Questions for a Metal-Binding Domain: A Nanobody Meets Its Target

How does a protein hold a surface that is oily in some places and charged in others? The HMA domain-containing protein from Myxococcota sets this problem. Its site offers a cysteine-bearing loop, small and greasy side chains, an exposed tyrosine, and both acidic and basic groups. A binder must bury the oily parts without leaving the polar ones unsatisfied. HMA domains are best known for binding metal ions through paired cysteines.

The binder is a nanobody, numbered here sequentially along the chain. Nothing below is measured: the structures are models, and each verdict comes from a computed interface score, not an assay.

Target: MPVVRRLFPLALCLALLMGCRGEPQIMRVELAVAGMTCDSCVQAITHEVGRLEGVRSVEVDLEAGTAVVTFTQGEIELAAIEQTIEKIGYDAEPGVATVENP

Starting binder: EVQLVESGGGLVQPGGSLRLSCAASGFTLSDYLTSWVRQAPGKGLEWVSYITAEEGSTNYADSVKGRFTISRDNSKNTLYLQMNSLRAEDTASYYCARDANKKGGEPVWGQGTLVTVSS

Co-folded model of the target and the binder:
Amino acid sequence: MPVVRRLFPLALCLALLMGCRGEPQIMRVELAVAGMTCDSCVQAITHEVGRLEGVRSVEVDLEAGTAVVTFTQGEIELAAIEQTIEKIGYDAEPGVATVENP
Amino acid sequence: EVQLVESGGGLVQPGGSLRLSCAASGFTLSDYLTSWVRQAPGKGLEWVSYITAEEGSTNYADSVKGRFTISRDNSKNTLYLQMNSLRAEDTASYYCARDANKKGGEPVWGQGTLVTVSS
Repeated sequence: MPVVRRLFPLALCLALLMGCRGEPQIMRVELAVAGMTCDSCVQAITHEVGRLEGVRSVEVDLEAGTAVVTFTQGEIELAAIEQTIEKIGYDAEPGVATVENP
Repeated sequence: EVQLVESGGGLVQPGGSLRLSCAASGFTLSDYLTSWVRQAPGKGLEWVSYITAEEGSTNYADSVKGRFTISRDNSKNTLYLQMNSLRAEDTASYYCARDANKKGGEPVWGQGTLVTVSS
């Protein structure tokens, strides 16, 4: 039992090391964005958020009042995405960030 | 009362330049995302450029990038569009617009100013 547990954690560490260090997770978050009423807000959010290092995609739904952002965990924090939308001039309320399907 | 008033449109030859102005009243321009939008005769609205609230980050439609420059003078509460190297396809009515901000409110549009690019 103890010897097997020692070898098992070593094998698990190798798997975790390759998964954790070699493949950063892609996260997905939906943000509710108040005040979006025109095409200019779609353009601004798409560009200003999309050019942030670590952001992989931005999809804005003007009629639903939402933005869906995918980003690389550890390269950018959700708070930076939210702050960027607020600096454009809107109020952003993020939902729960989840792992994007690998 | 909240208003946007465009000016500076007119007739210009291809390759020419024109500067549009948009005077804002009743609100502080730098609190809002503001933009230029155009409508060519018989066509729909086309976004041209925006400038963000606060720090004033800008971007442009691909069709005008490198030729048009949006700017904002906060001391005059005025938005500008400098248009260089004008082409016939730039002929349109040009509108400045303010979106609602995080405090709510309604979007505001000017009445437009006509730009005609013709030989």

In the starting model, binder L33 sits among target S40, C41, A44, I88 and Y90. Binder Y50 covers Q43 and A44 and hydrogen-bonds to E48, while binder D99 hydrogen-bonds to T37 and Y90. Binder E55 forms a salt bridge with target K87. This design is the first reference; each round edits the current reference, which changes only when an edited version is predicted to be better.

1. Q: Does the triple edit Y32I, S57N and D99H give this binder better predicted affinity for the target than the reference has? In the binder, Y32 only grazes target I88, S57 hydrogen-bonds to E48 and R51, and D99 bonds to T37 and Y90 while resting against C38.
A: No, the predicted affinity is far poorer, and the reference stays. The model finds no reliable placement for the edited binder, so there are no new contacts to read. Losing the acidic group of D99 may matter, but three edits arrive together and none can be blamed alone.

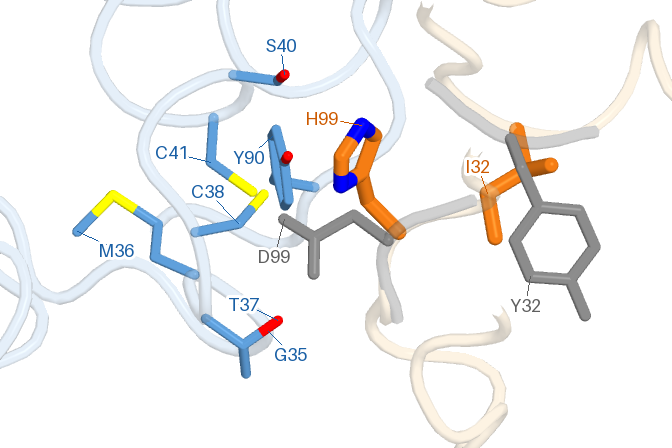
Binder edits Y32I and D99H, with old side chains in gray, new ones in orange and target residues, including T37, C38 and Y90, in blue. These views use one predicted model apiece and draw its polar contacts as dashes; the description keeps to bonds found in a majority of the models.

2. Q: What's the predicted binding verdict on T28P, T52I and A100G together? Binder T28 has no steady contact with the target, T52 rests on E48 and I88, and A100 sits against G35.
A: Favorable: stronger binding is predicted, and all three edits carry forward into the reference. I52 now reaches K87 as well as E48 and I88. G100 pairs backbone to backbone with target G35, and binder E54 does the same with K87. P28 still touches nothing steadily. The larger, greasier isoleucine probably suits I88, but the round cannot divide the credit.

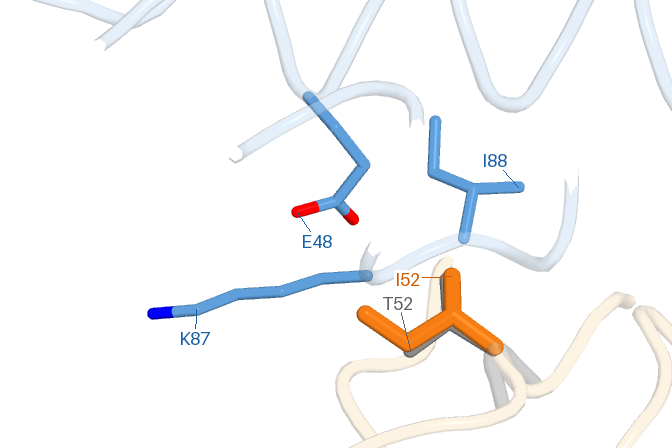
Binder edit T52I beside target E48, K87 and I88.

3. Q: Could D31N weaken the predicted interaction with the target? Binder D31 lies at the fringe, with only a glancing contact to target G89.
A: Unlikely; it should stay about the same, and the reference is unchanged. N31 has the same faint contact with G89. Elsewhere, binder K102 loses its backbone pairing with G89, yet the prediction hardly moves. A likely reason is that asparagine is close to aspartate in size, and the charge it removes has no partner here.

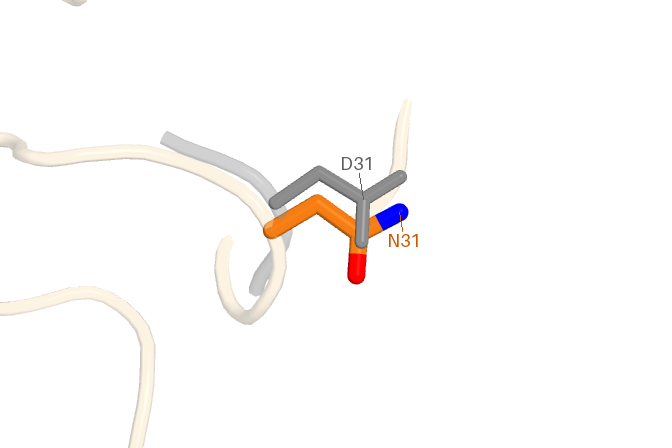
Binder edit D31N, with no target residue close enough to be drawn.

4. Q: Does the E54I variant enhance predicted binding of the binder to the target? Binder E54 lies against target K87 and pairs with it backbone to backbone.
A: Yes, it enhances predicted binding, and I54 joins the reference. This is a surprise on charge alone, since an acid facing a lysine looks ideal. Yet I54 keeps both the packing and the backbone pairing, so the listed contacts do not explain the gain. They do show that neither contact depends on the acidic group.

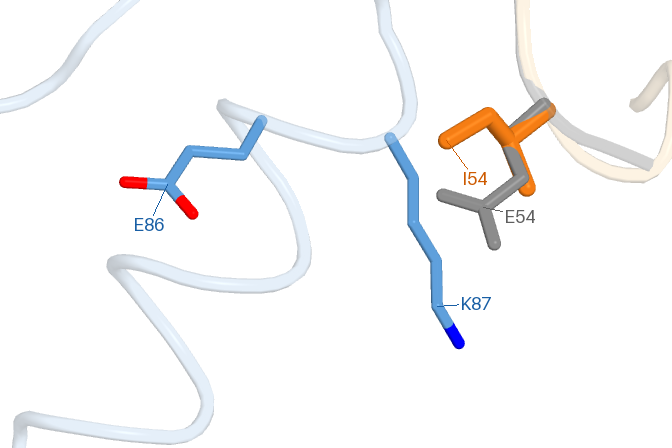
Binder edit E54I beside target E86 and K87.

5. Q: In which direction does T58V push predicted binding? Binder T58 makes only a marginal contact with target E48.
A: Nowhere; it stays about where it was, and the reference keeps T58. V58 has the same marginal contact. Threonine and valine are nearly the same size, and the lost hydroxyl had no recorded hydrogen bond to the target, which probably accounts for the flat result.

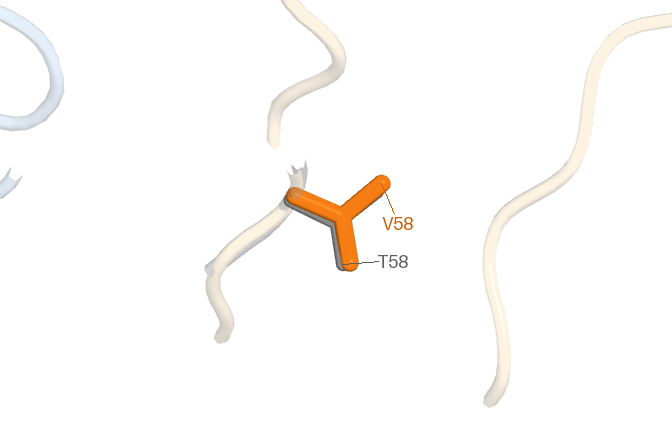
Binder edit T58V, with no target residue close enough to be drawn.

6. Q: Does I54Y give the binder better predicted affinity than the reference has? Binder I54 now packs against target K87 and shares a backbone pairing with it.
A: No, poorer affinity is predicted, and I54 stays. Y54 still leans on K87, but the backbone pairing is gone. The disturbance spreads: binder I52 loses its contact with K87, and E55 loses both its packing and its salt bridge there. Tyrosine's bulk is the likely culprit, crowding neighbors that share the same lysine.

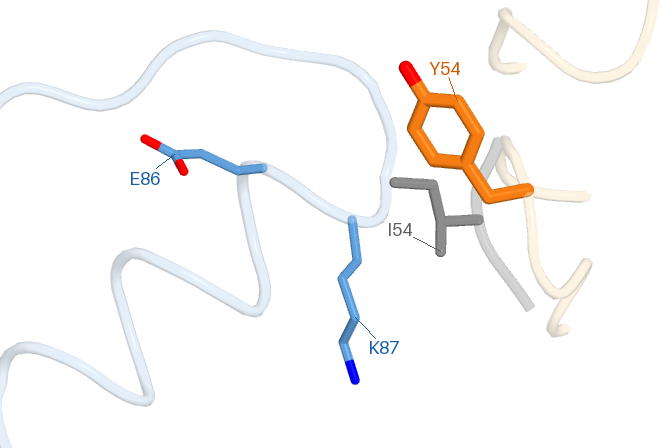
Binder edit I54Y beside target E86 and K87.

7. Q: What's the predicted binding verdict on S35G? Binder S35 makes one contact, a hydrogen bond to target S40.
A: Unfavorable: weaker binding is predicted, and the reference holds. G35 has no side chain and no steady contact with the target. Binder W47 picks up a hydrogen bond to S40, but that does not rescue the prediction. The missing hydroxyl is the simplest explanation.

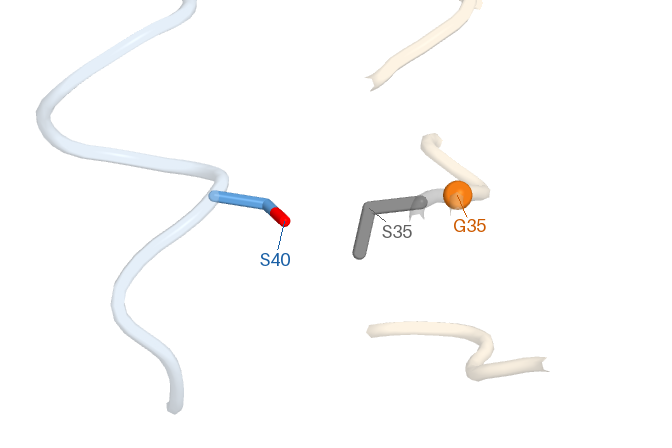
Binder edit S35G beside target S40.

8. Q: Could Y50K weaken the predicted interaction with the target? Binder Y50 spreads over target Q43, A44 and E48, and also hydrogen-bonds to E48.
A: Yes, it likely weakens it, and by a large margin; Y50 remains in the reference. A lysine near an acidic residue sounds attractive, but the model no longer settles on a dependable pose. Lysine has no aromatic ring, so a charge attraction to E48 probably cannot replace the broad packing that tyrosine supplies.

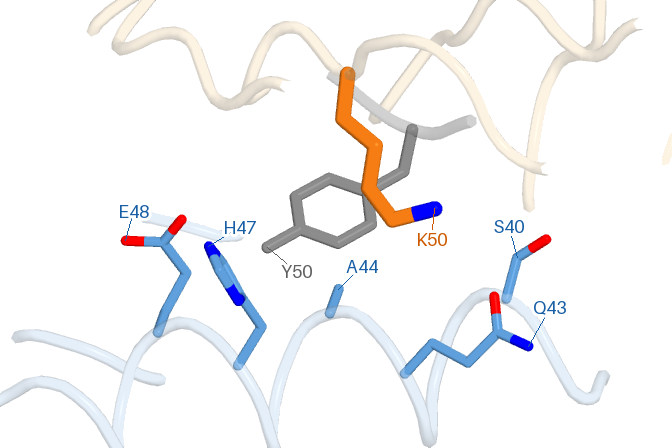
Binder edit Y50K beside target residues including Q43, A44, H47 and E48.

9. Q: Does the I52T variant enhance predicted binding of the binder to the target? Binder I52, which entered the reference as part of a group, packs on target E48, K87 and I88.
A: No, it reduces predicted binding, and I52 stays. T52 still touches E48 and I88 but not K87, and neighboring A53 loses its backbone pairing with K87. Binder Y50 gains packing on H47, which is not enough to compensate. Threonine's smaller greasy surface is a plausible cause. Tested alone this time, the position does favor isoleucine.

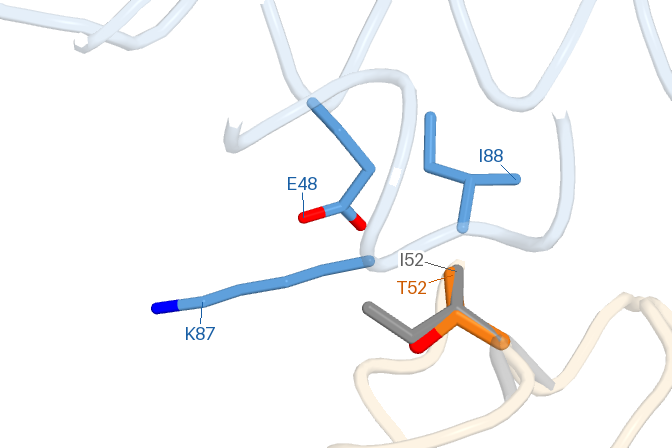
Binder edit I52T beside target E48, K87 and I88.

10. Q: In which direction does S35W push predicted binding? Binder S35 is again the residue hydrogen-bonded to target S40.
A: Downward, so S35 stays in the reference. The contact list alone would suggest otherwise: W35 keeps a hydrogen bond to S40 and adds packing on S40 and C38. The probable trouble is size, since tryptophan is far larger than serine. With the glycine result, this suggests a place for a side chain that is small but still polar.

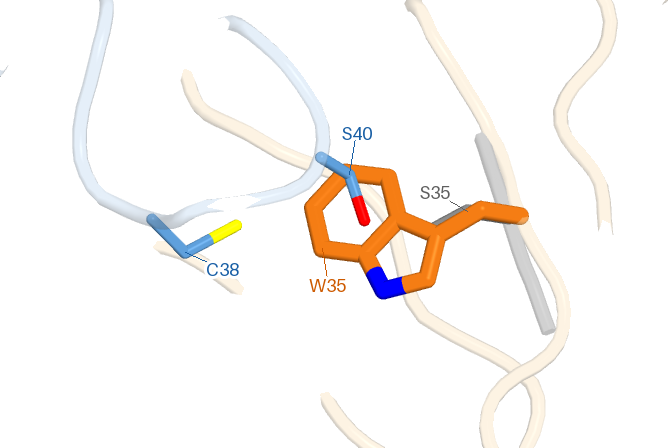
Binder edit S35W beside target C38 and S40.

11. Q: Does the combination L33I, Y50R and D99W give better predicted affinity than the reference has? Binder L33 sits among S40, C41, A44, I88 and Y90; Y50 packs on Q43, A44 and E48 and bonds to E48; D99 bonds to T37 and Y90 and packs along M36, T37 and C38.
A: No, far poorer affinity is predicted, and none of the three is kept. The modelled complex has no trustworthy arrangement. Replacing Y50 and D99 removes an aromatic ring and an acid from two well-connected positions, a likely source of the damage. The milder change from leucine to isoleucine cannot be judged in this company.

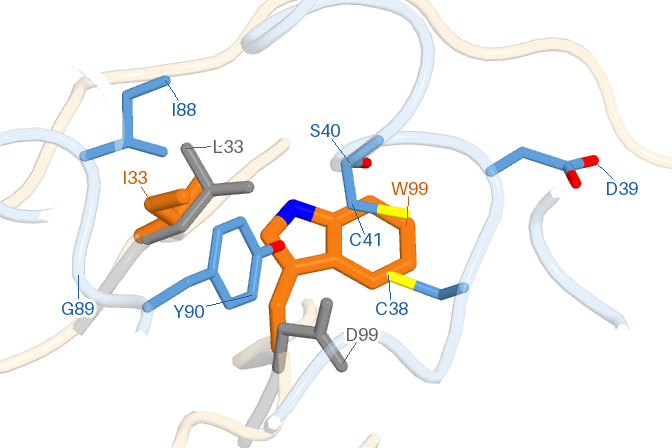
Binder edits L33I and D99W laid onto the earlier design's pose, beside target residues including C38, S40, I88 and Y90.

12. Q: What's the predicted binding verdict on N59Y? Binder N59 both packs against target H47 and hydrogen-bonds to it.
A: Unfavorable: weaker binding is predicted, and N59 stays. Y59 still packs on H47, but the hydrogen bond is absent. An aromatic ring next to histidine might seem promising; here, the compact amide's polar contact appears to be worth more.

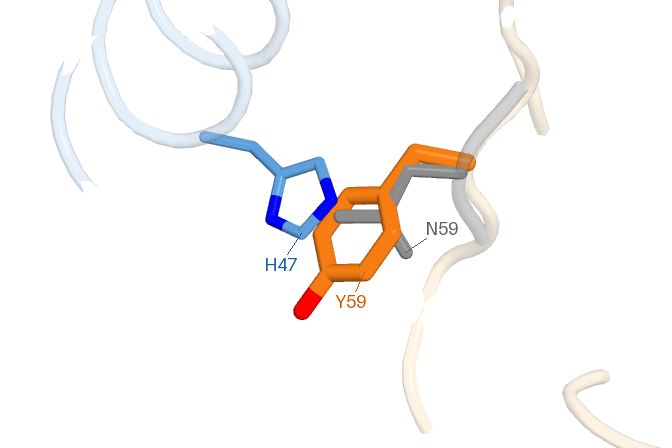
Binder edit N59Y beside target H47.

13. Q: Could L33T weaken the predicted interaction with the target? Binder L33 is the greasy side chain resting on S40, C41, A44, I88 and Y90.
A: Yes, it likely weakens it, and severely; the reference keeps L33. This single edit is enough to leave the model without a convincing pose. Threonine is smaller and more polar than leucine, so it probably cannot fill the same oily contact.

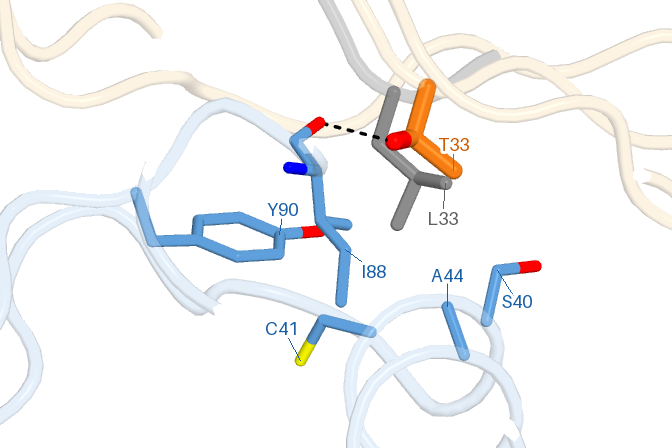
Binder edit L33T beside target S40, C41, A44, I88 and Y90.

14. Q: Does the variant carrying L33S, Y50R and A53V enhance predicted binding of the binder to the target? L33 and Y50 hold the contacts already described, while binder A53 pairs through its backbone with target K87 and I88.
A: No, it reduces predicted binding by a large margin, and the reference is untouched. Once more, no placement can be trusted. Serine offers even less greasy surface than threonine, and arginine lacks tyrosine's ring, so both may contribute. What A53V does by itself remains unknown.

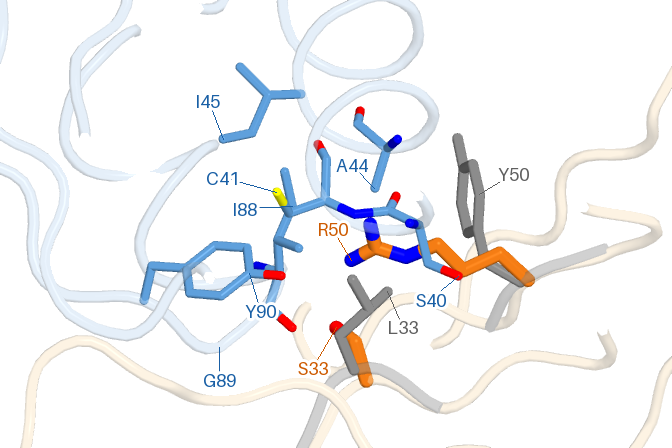
Binder edits L33S and Y50R laid onto the earlier design's pose, beside target residues including S40, A44, I88 and Y90.

15. Q: In which direction does D99E push predicted binding? Binder D99 hydrogen-bonds to the side chains of T37 and Y90 and to the backbone of T37, and it packs on M36, T37, C38 and Y90.
A: Downward, so D99 stays. E99 keeps a hydrogen bond to T37 but loses the one to Y90 and the one to T37's backbone. It now packs on C38 and S40, and binder G100 gives up its backbone pairing with G35. The charge is unchanged, so the longer side chain is the likely problem.

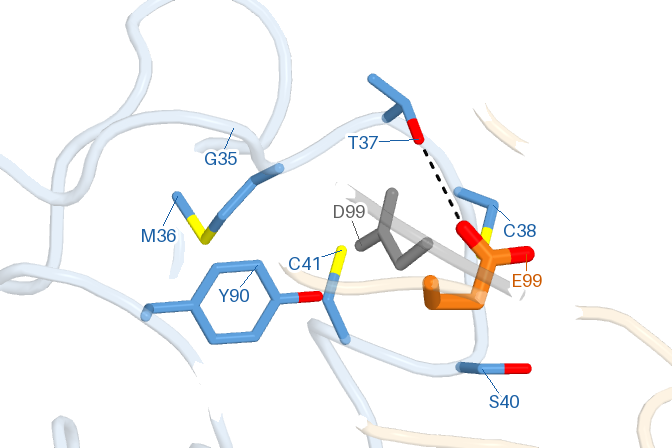
Binder edit D99E beside target residues including T37, C38, S40 and Y90.

16. Q: Does L33G give the binder better predicted affinity than the reference has? The residue at stake is again L33, with its contacts to S40, C41, A44, I88 and Y90.
A: No, the predicted affinity is far poorer, and L33 stays. The model again offers no pose worth reading. Glycine removes the side chain entirely, and with it, presumably, the greasy contact that leucine provides.

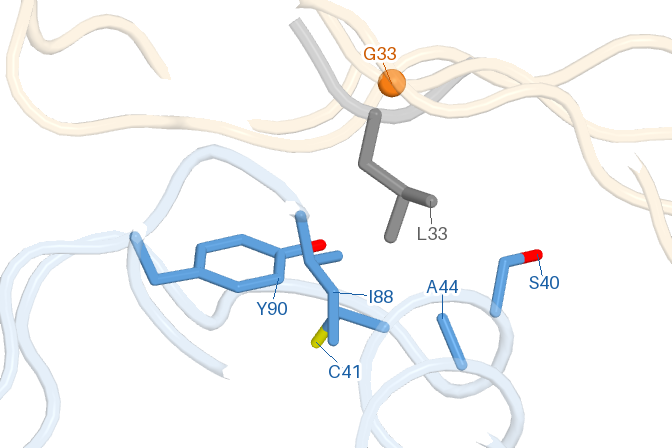
Binder edit L33G beside target S40, C41, A44, I88 and Y90.

17. Q: What's the predicted binding verdict on G105P? Binder G105 lies in the third loop and has no steady contact with the target.
A: Favorable: stronger binding is predicted, and P105 enters the reference. P105 touches nothing steadily either, so any benefit must be indirect. Binder N101 gains a hydrogen bond to the backbone of G89, and K102 exchanges its backbone pairing with G89 for a backbone hydrogen bond to D91. Proline is stiffer than glycine, so it may help the loop hold a useful shape, though the contacts do not prove it.

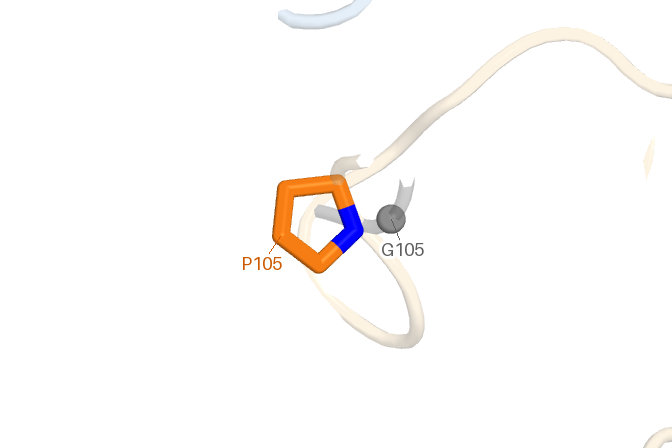
Binder edit G105P, with no target residue close enough to be drawn.

The best design overall is therefore the reference after G105P. It carries T28P, T52I, E54I, A100G and G105P, and its predicted binding is far better than that of the starting binder.

Final binder: EVQLVESGGGLVQPGGSLRLSCAASGFPLSDYLTSWVRQAPGKGLEWVSYIIAIEGSTNYADSVKGRFTISRDNSKNTLYLQMNSLRAEDTASYYCARDGNKKGPEPVWGQGTLVTVSS

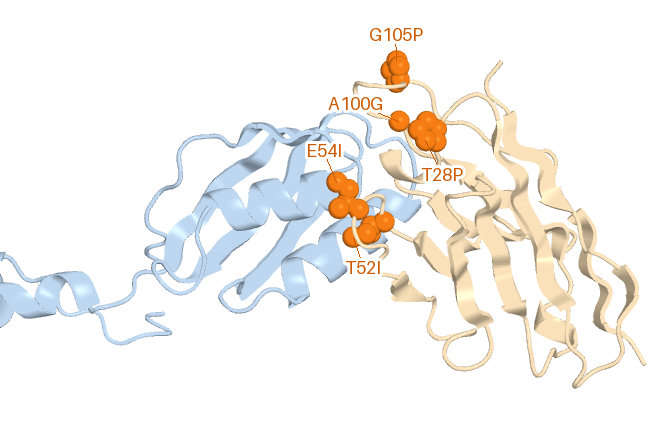
The whole final complex, with the target in pale blue, the binder in pale orange and the side chains that differ from the start as orange spheres.

What, then, does this target want from a binder? At position 33, the predictions favor leucine against S40, A44, I88 and Y90. Threonine and glycine each fail badly alone; serine and isoleucine appear only in failed groups, so isoleucine remains an open question. At 50, they favor tyrosine, whose ring covers Q43 and A44 while it hydrogen-bonds to E48. Lysine fails alone, and arginine fails only in company, so a basic residue there is best avoided.

At 99, the predictions favor a short acid facing T37 and Y90. Glutamate is worse by itself, while histidine and tryptophan are seen only within failing groups. At 35, a small hydroxyl side chain suits S40 better than either glycine or tryptophan. At 59, asparagine suits H47 better than tyrosine.

Around K87 and I88, the predictions favor isoleucine at 52 over threonine, and at 54 over both glutamate and tyrosine. Bulk at 54 is a particular risk, because it can disturb the salt bridge from E55. S57, bonded to E48 and R51, looks useful but is never tested alone.

Positions 31 and 58 tolerate the close substitutes tried, so they offer little leverage. Proline at 105 is favored without touching the target, a reminder that a loop's shape can matter as much as its contacts. The proline at 28 and the glycine at 100 arrived alongside I52, so their own shares remain uncertain.